Student: What surface of the target does this binder cover?

Tutor: A patch of strands and loops on a Bacteroidota galactose oxidase, with aromatic side chains bordered by polar and acidic ones. The 65-residue minibinder lays two helices against it. All structures here are modelled, and every effect on binding comes from computation rather than experiment.

Student: The target sequence is: MKNLLMSTIISCIGYTNDMSNDVPPQLQWSVLHSLPVANGHTKQAGLAGPIVGVSQNVLMIAGGANFEDALPWEGGKKKYFDDIYVLHRDPNKAFFWHFQTFRLPQKMAYTTTVQSAQGLICIGGEDQEGYRKEVFILKWNPREEQPVIESLPDLPQGISNAAATIVHDSDIYLAGGETKTGVSNQLLKLDLKHISLGWQLVTELPVSLSHALLFNLNHQLYLVGGRQRQANGISDFYNSCYAFDDNKKVWATQKSLPYAISAGTGVAASKHQCILFGGDKGETFHKVEILLAQIAQESDPEKKAKLTAQKNHLQVNHPGFSREILLFDSQKNTWKKLGKIPFAVPVTTTAIIWDNKVIIPSGEIKAGVRSVEILVGEIK

The starting binder is: SKIKKEIQKELLAEGRFYQNKILNGIKEAEEAGDGEKKKKLEELYDELYREYNEKFEILKKLDEI

This is the structural model for those sequences.
């Protein structure tokens, strides 16, 4: 992706820029070496909901959760982490781990992360005590070779699994998420140029949702997919795409996804295009929720045990998540399938772009299973 | 502290030298289709990481001096 574009691509003489002249990205996938086993751990089981991002030419992967001792349906308990792993890239484009592991101020997972010129904006999440309201900047100090953490105003309440993006490198938007009182329908904004205002309600979303994606495409917000757990314990999964008109404070329906997607990852690939990687289509998720509802209503111990065995069988034999790559073009208002990632694709992680590479680290690859691997998609 | 920073800088340089050698060996083993050698080198990489990571944990004691 050389960008001496004005010299090689387009002449002004007798020609105007054709914004419809996109070449879809070609991605070649590989698996980077695993997350390391840091001092104080006996093994690396992988991380769901880690903080992921690039600051000062290093990748930081921080926090997250797993079921270190046993699977959840075998009595395992979720464990939260505070480790910060730092991945370097040398001039020959090899990746290598920084030998120090650092710590976040507290253990946390499912924090929403936004890239900015100031560093990684880390918003909310959860820990052992519940939903977190804390917000901070995580950035790398290359001279001191260590992370720096700076506080930002708290959220009005604890929020986990929200979608976020930044506009003009100053306006942080946070959409939805899970809270103590239910799934949020709020669009919140923090203005980094006027931090004393704190988080402000901009508008309501078209629906309450969590585990969605929010993109900035040419300074316009696009809210994609997600899910909403309903009071009856059954979740709605969304195939929706909404564009936000900031002048009118309204959401406009865009072309729907070809299917519902929750907890996938994605990147803004250009001014007018975003790419989605994988996600949970909800089939096994819904079957498990239905069985859980039946178990809760069942009073006969033998029937209850049979229902529980059915649920556990589904979870043990979980087929994994979508491996599909979807491209949205905001000028054409179209979705296009770009093929599949040839590896297990995680949910509950973050995709980022680093030097024309898409990086998707760790995350959950099937029920109860986290990956230690980092997927790398090279743009050709 | 100045002492800590100086030791950390040298320890990183030393560790990175070995780390780069092992990573090159892993790449060469993969290209040669030698899965057994690749696995052994990956185990050595993990061991190297743990030993240097431990050294940095010990260096944190300098913050108390």
């Amino acid at each position: 992706m050389k960008n001496l574009l004005m010299s090689t691509i387009i002449s002004c003489i007798g020609y105007t820029n054709d914004m419809s002249n996109d070449v879809p990205p070609q991605l070649q996938w590989s698996v980077l070496h695993s997350l390391p086993v840091a001092n104080g751990h006996t093994k690396q089981a992988g991380l769901a909901g880690p903080i992921v991002g690039v600051s000062q030419n290093v990748l930081m992967i921080a926090g997250g959760a797993n079921f270190e001792d046993a699977l959840p349906w075998e009595g395992g308990k979720k464990k939260y982490f505070d480790d910060i792993y730092v991945l370097h890239r040398d001039p020959n484009k090899a990746f290598f781990w920084h030998f120090q592991t650092f710590r976040l101020p507290q253990k946390m997972a499912y924090t929403t992360t936004v890239q900015s010129a100031q560093g990684l904006i880390c918003i909310g999440g959860e820990d052992q005590e519940g939903y977190r309201k804390e917000v901070f900047i995580l950035k790398w100090n290359p001279r001191e070779e260590q992370p720096v953490i700076e506080s930002l105003p708290d959220l009005p309440q604890g929020i986990s699994n929200a979608a976020a993006t930044i506009v003009h490198d100053s306006d942080i938007y946070l959409a939805g998420g899970e809270t103590k009182t239910g799934v949020s329908n709020q669009l919140l904004k923090l203005d980094l140029k006027h931090i004393s205002l704190g988080w402000q309600l901009v508008t309501e979303l078209p629906v309450s949702l969590s585990h969605a994606l929010l993109f900035n495409l040419n300074h316009q917000l696009y809210l994609v997919g997600g899910r909403q757990r309903q009071a009856n314990g059954i979740s709605d999964f969304y195939n929706s795409c909404y564009a936000f008109d900031d002048n009118k404070k309204v959401w406009a329906t865009q072309k729907s996804l070809p299917y519902a997607i929750s907890a996938g990852t994605g990147v803004a690939a250009s001014k007018h295009q975003c790419i989605l990687f994988g996600g949970d289509k909800g089939e096994t998720f819904h079957k498990v929720e239905i069985l859980l509802a039946q178990i809760a209503q069942e009073s006969d111990p033998e029937k209850k045990a049979k229902l529980t065995a059915q649920k556990n069988h589904l979870q043990v034999n979980h087929p994994g998540f979508s491996r599909e790559i979807l491209l949205f073009d905001s000028q054409k208002n179209t979705w296009k399938k770009l093929g599949k990632i040839p590896f297990a694709v995680p949910v509950t992680t973050t995709a980022i772009i680093w030097d024309n590479k898409v990086i998707i680290p760790s995350g959950e690859i099937k029920a109860g299973v986290r990956s230690v691997e980092i997927l790398v998609g090279e743009i050709k | 502290s100045k002492i800590k920073k100086e030791i950390q800088k040298e320890l990183l340089a030393e560790g990175r030298f070995y780390q780069n050698k092992i990573l090159n060996g892993i790449k060469e083993a993969e290209e040669a289709g030698d899965g057994e050698k690749k696995k052994k080198l990956e185990e050595l990489y993990d061991e190297l990481y743990r030993e240097y990571n431990e050294k940095f944990e010990i260096l944190k004691k300098l913050d108390e001096i």

Each design is compared with the parent, the best binder so far, and substitutions are always in the binder. I'll begin with p.Arg16Leu and p.Lys60Thr. On helix 1, Arg16 hydrogen-bonds to the target's His88 and His98, rests on Phe96 and forms a salt bridge with Glu145. Lys60, on helix 2, has no stable contact. Summarise the predicted consequence.

Tutor: Greatly reduced predicted binding, with no reliable placement on the target. Leucine can form neither the salt bridge nor the hydrogen bonds, a likely cost, though the substitutions are not separated.

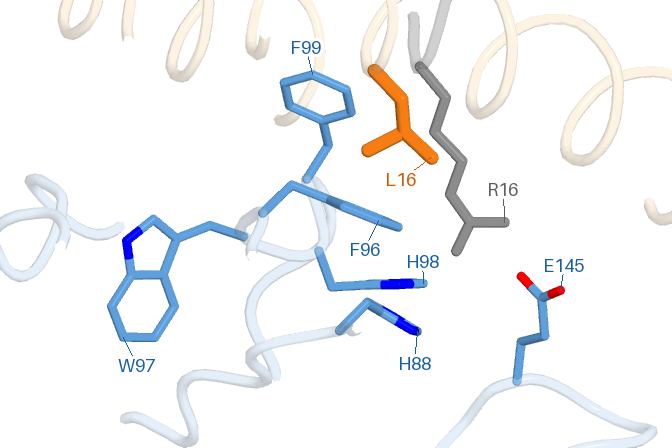
The p.Arg16Leu site near target His88, Phe96, His98 and Glu145, with the old side chain gray, the new one orange and target residues blue. These views use one predicted model apiece and draw its polar contacts as dashes; some don't hold up in repeat predictions, and the text doesn't count them.

Student: Next come p.Gln19Tyr and p.Tyr45Trp. Gln19, on helix 1, lies against target Phe96 and Phe99 and hydrogen-bonds to the Trp97 backbone. Tyr45, on helix 2, touches His33 and Trp97. True or false: the pair is predicted to favor binding.

Tutor: False; it is predicted to disfavor binding strongly, and the docking becomes uncertain. Two bulkier aromatic side chains may crowd this patch.

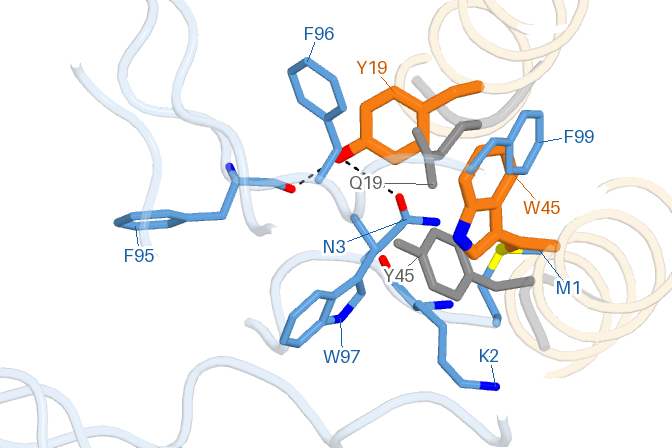
The p.Gln19Tyr and p.Tyr45Trp sites with target Phe96, Trp97 and Phe99.

Student: Consider p.Arg50Gln with p.Glu57Arg, both on helix 2. Arg50 grazes target Val37, and Glu57 rests on Asn39. Do they raise, lower or preserve predicted binding?

Tutor: They lower it sharply in the model, leaving no trustworthy pose. Arginine may fit poorly beside Asn39, but such modest contacts don't explain so large a loss.

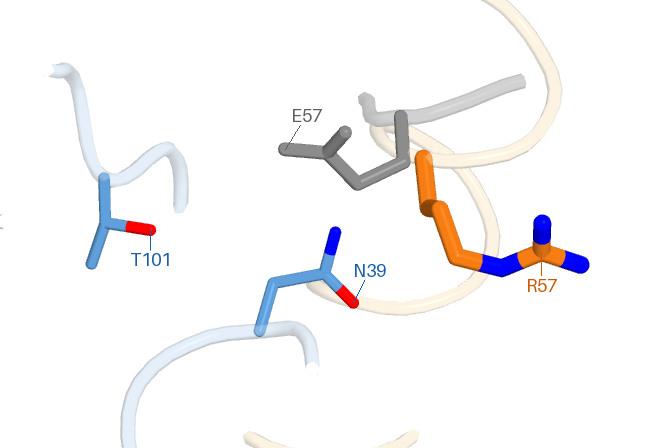
The p.Glu57Arg site beside target Asn39 and Thr101.

Student: Take p.Arg16Tyr with p.Asp46Ser. Arg16 has its links to target His88, Phe96, His98 and Glu145, while Asp46, on helix 2, only brushes His33. Is affinity expected to be lost or gained?

Tutor: A large loss is expected, with no dependable pose. Tyrosine, like leucine, cannot pair a charge with Glu145, which suggests the salt bridge matters. The starting binder remains the parent.

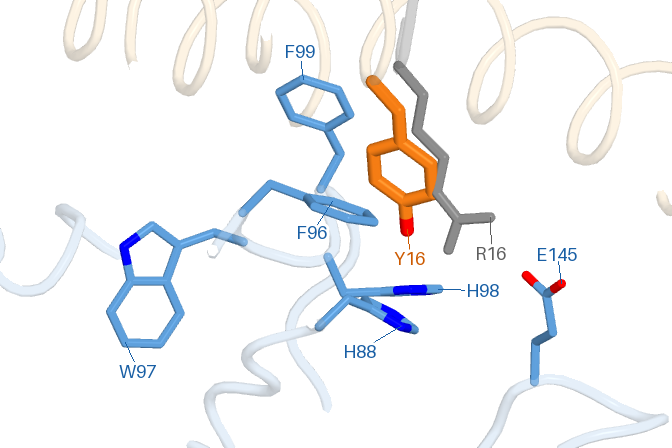
The p.Arg16Tyr site among target His88, Phe96, His98 and Glu145.

Student: Now p.Gln8Arg and p.Glu54Lys. Gln8, on helix 1, just reaches target Gln100, and Glu54, on helix 2, just reaches Asn39. Choose one label: beneficial, detrimental or neutral.

Tutor: Beneficial, by prediction, and this becomes the parent. Arg8 hydrogen-bonds to Gln100 and to the backbone of Glu144 and Glu145, while Lys54 still only skims Asn39. Arginine's reach and multiple hydrogen-bond donors probably help, although the charge reversal at 54 may contribute.

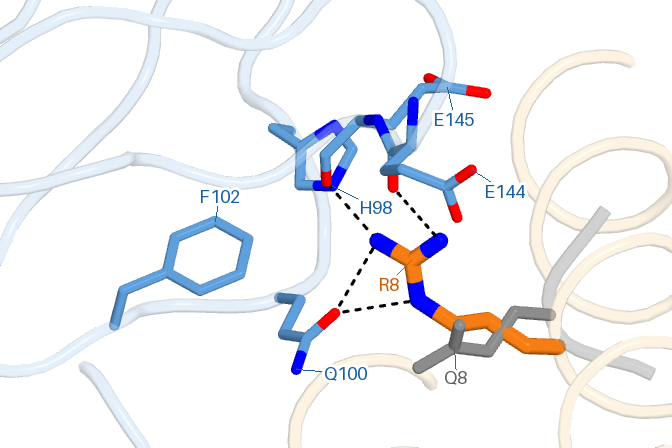
The p.Gln8Arg site with target Gln100, Glu144 and Glu145.

Student: Then p.Gln19Arg, p.Lys37Met and p.Glu57Ser. Gln19 contacts target Phe96, Phe99 and the Trp97 backbone, Lys37 on helix 2 has no lasting contact, and Glu57 leans on Asn39. What is the predicted consequence?

Tutor: Greatly enhanced predicted binding, so all three are carried forward. Arg19 lies against both phenylalanines but lacks the backbone hydrogen bond. Ser57 keeps its contact with Asn39 and adds a hydrogen bond, while Met37 stays clear of the target. Elsewhere, the binder's Tyr45 gains Phe96 and Phe99, Leu12 trades His98 for Glu145, and Arg16 loses its histidine hydrogen bonds. A positive side chain can sit well on aromatic rings, and a small hydroxyl may suit Asn39, but no single substitution can take the credit.

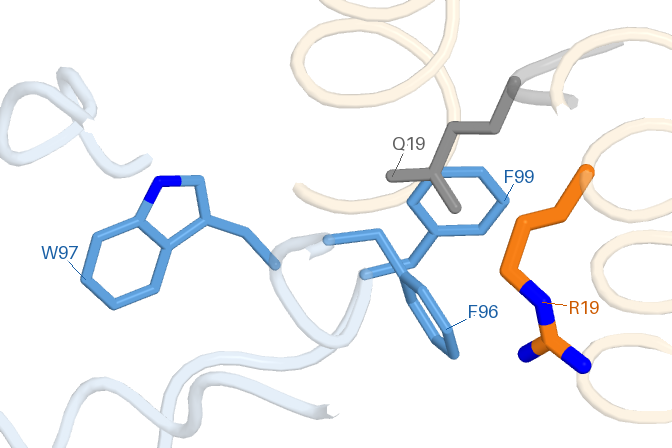
The p.Gln19Arg site with target Phe96, Trp97 and Phe99.

Student: On helix 1, Arg19 now covers target Phe96 and Phe99, and Leu23 touches Phe96. True or false: relative to this parent, p.Arg19Glu with p.Leu23Phe would favor binding in the model.

Tutor: False; modelled binding is far weaker, and no pose is convincing. A carboxylate is a poor partner for aromatic faces, and phenylalanine may be too bulky at 23. Either could be responsible.

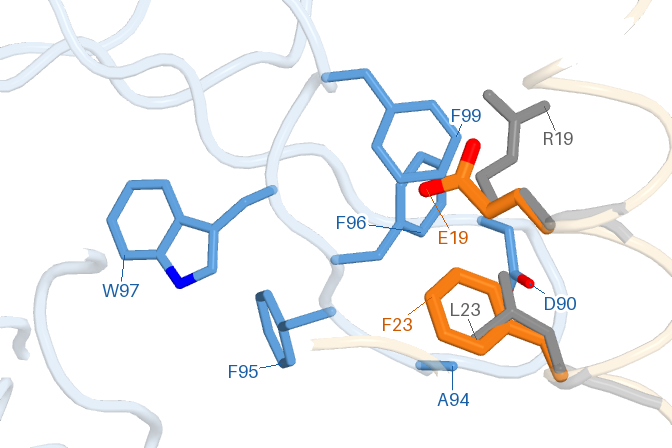
The p.Arg19Glu and p.Leu23Phe sites near target Phe96 and Phe99, with the variant overlaid on the parent's pose.

Student: Consider p.Leu23Glu with p.Lys27Glu. Leu23 sits on target Phe96, and Lys27, further along helix 1, touches and hydrogen-bonds to Asn92. Is predicted binding raised, lowered or preserved?

Tutor: Lowered greatly, the prediction says. Glu23 still meets Phe96, but Glu27 loses Asn92 and only grazes Ala94. Helix 2 contacts also change, with Ser57 no longer resting on Asn39. Putting charge against a hydrophobic ring, and two acids near the target's Asp90, is probably unfavorable.

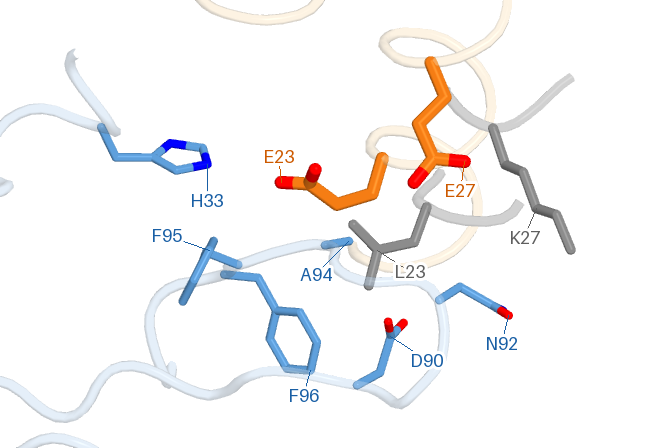
The p.Leu23Glu and p.Lys27Glu sites near target Asp90, Asn92, Ala94 and Phe96.

Student: What about p.Tyr45Ile, p.Leu48Ile and p.Phe56Ser, on helix 2? Tyr45 lies on target Phe96 and Phe99 and hydrogen-bonds to the Trp97 backbone. Leu48 touches Phe99, and Phe56 covers Phe99 and Gln100. Does predicted affinity fall or rise?

Tutor: Predicted affinity falls steeply, and the binder cannot be placed with confidence. Two rings and the tyrosine hydroxyl go at once, and all three positions border Phe99, so the fit around it probably suffers.

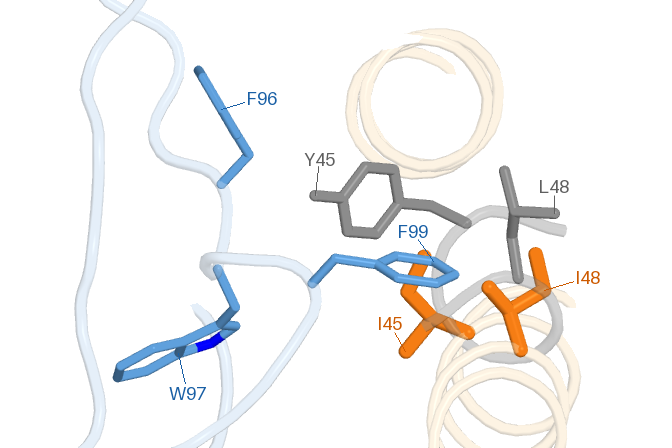
The p.Tyr45Ile and p.Leu48Ile sites with target Phe96, Trp97 and Phe99.

Student: Label p.Arg8Tyr with p.Phe56Asn as beneficial, detrimental or neutral. Arg8 hydrogen-bonds to target Gln100 and the Glu144 and Glu145 backbone, and Phe56 lies over Phe99 and Gln100.

Tutor: Strongly detrimental in the prediction, with no credible pose. Tyrosine is unlikely to reproduce arginine's hydrogen-bond network, and asparagine offers little nonpolar surface to Phe99.

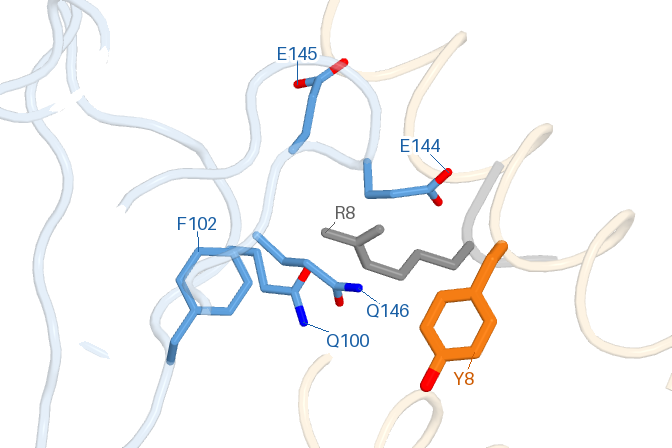
The p.Arg8Tyr site near target Gln100, Glu144 and Glu145, with the variant overlaid on the parent's pose.

Student: Next are p.Tyr49Phe and p.Lys60Asp. Tyr49, on helix 2, nestles against target Pro36, Trp97, His98 and Phe99 and hydrogen-bonds to Thr101. Lys60 is close to the target's similarly charged Arg103. Summarise the expected effect.

Tutor: Enhanced predicted binding, making this the parent. Phe49 keeps the ring contacts without the hydrogen bond, so the hydroxyl seems dispensable. Asp60 lightly touches Gln100 and plausibly relieves repulsion from Arg103. The earlier threonine also removed that charge, but the loss of Arg16 may have masked any benefit.

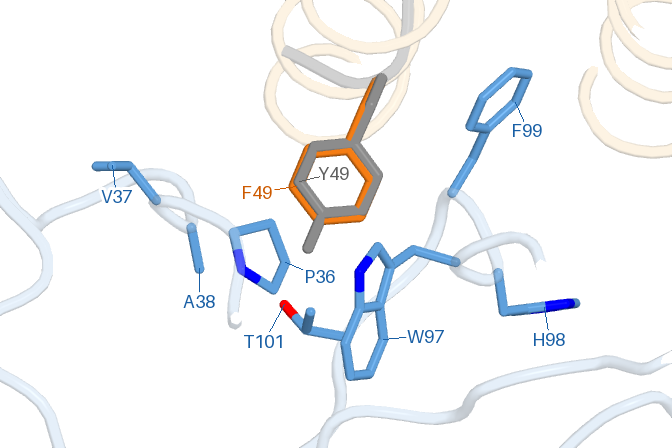
The p.Tyr49Phe site among target Pro36, Trp97, His98, Phe99 and Thr101.

Student: On helix 2, Asn53 hydrogen-bonds to target Thr101 and the backbone of Asn39 and Phe99. Phe56 covers Phe99 and Gln100, and Asp60 brushes Gln100. True or false: p.Asn53Asp, p.Phe56Val and p.Asp60Arg together are predicted to favor binding.

Tutor: False; they are predicted to disfavor it heavily. Asp53 hydrogen-bonds to Thr101 and the Asn39 backbone but loses the Phe99 backbone, and Val56 keeps only Gln100. Arg60 bonds to the Thr101 backbone yet presses positive charge against Arg103. The binder's Arg8 also loses its bonds to Gln100 and Glu145. The new contacts apparently cannot offset that repulsion and the poorer hold on Phe99.

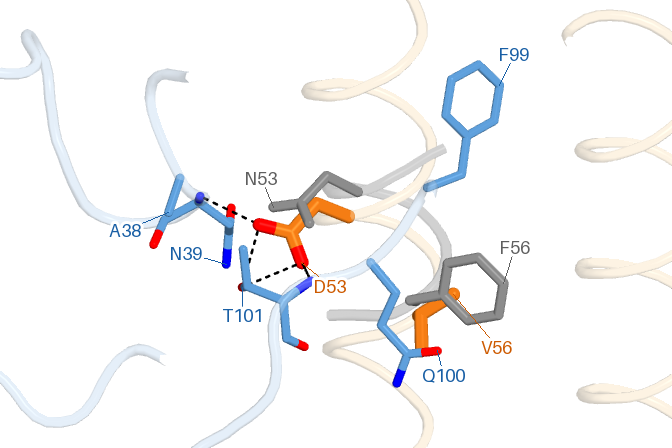
The p.Asn53Asp and p.Phe56Val sites with target Asn39, Phe99, Gln100 and Thr101.

Student: Consider p.Arg50Tyr with p.Phe56Glu. Arg50 skims target Val37, and Phe56 rests on Phe99 and Gln100. Do they raise, lower or preserve computed binding?

Tutor: They lower computed binding greatly. The binder shifts, and neither new residue holds a contact. Its Leu12 and Arg16 move onto Phe99, while Arg8 loses its hydrogen bonds. Every design replacing Phe56 fares far worse, suggesting that this ring anchors helix 2, though it is never changed alone.

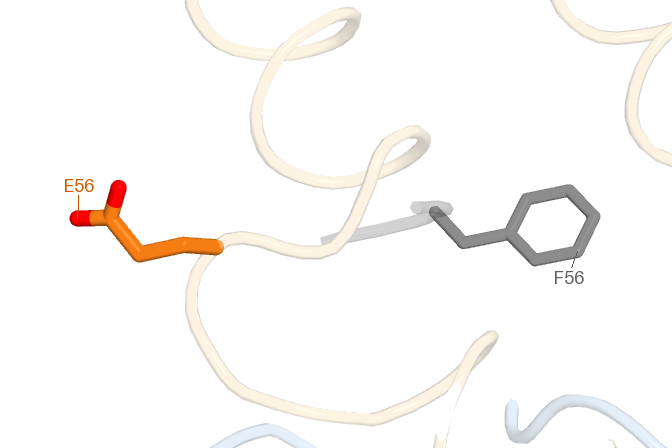
The p.Phe56Glu site with the parent overlaid on the variant's pose, where no target residue is near enough to be drawn.

Student: Which design is best overall?

Tutor: The one carrying p.Gln8Arg, p.Gln19Arg, p.Lys37Met, p.Tyr49Phe, p.Glu54Lys, p.Glu57Ser and p.Lys60Asp. It has a confidently modelled interface and is predicted to bind far better than the starting binder.

Its sequence is: SKIKKEIRKELLAEGRFYRNKILNGIKEAEEAGDGEMKKKLEELYDELFREYNKKFSILDKLDEI

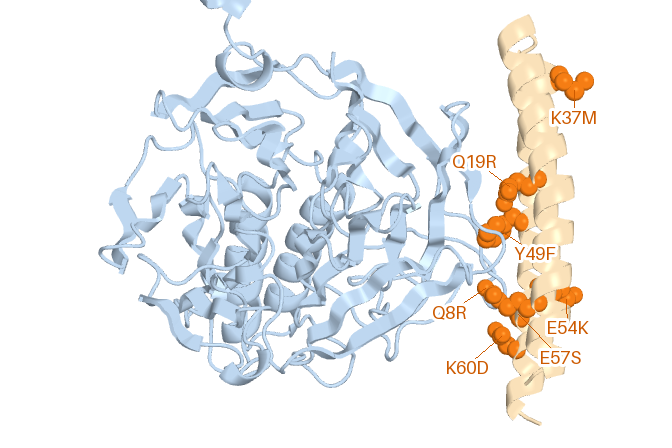
The whole final complex, with the target pale blue, the binder pale orange and side chains that differ from the start shown as orange spheres.

Student: So what does this target want from a binder?

Tutor: The predictions favor close cover of the target's Phe96 to Phe99 stretch, using the binder's Arg19, Leu23, Tyr45, Leu48, Phe49, Tyr52 and Phe56. Around that core, they favor arginines at 8 and 16 facing the target's Glu144 and Glu145, Lys27 by its Asn92, and compact polar residues, Asn53 and Ser57, by its Asn39.

They disfavor acids at binder positions 19, 23 and 27, larger aromatics at 19, 23 and 45, losing the ring at 56, and positive charge at 60 beside the target's Arg103. Since the substitutions always come in groups, each of these preferences remains an inference.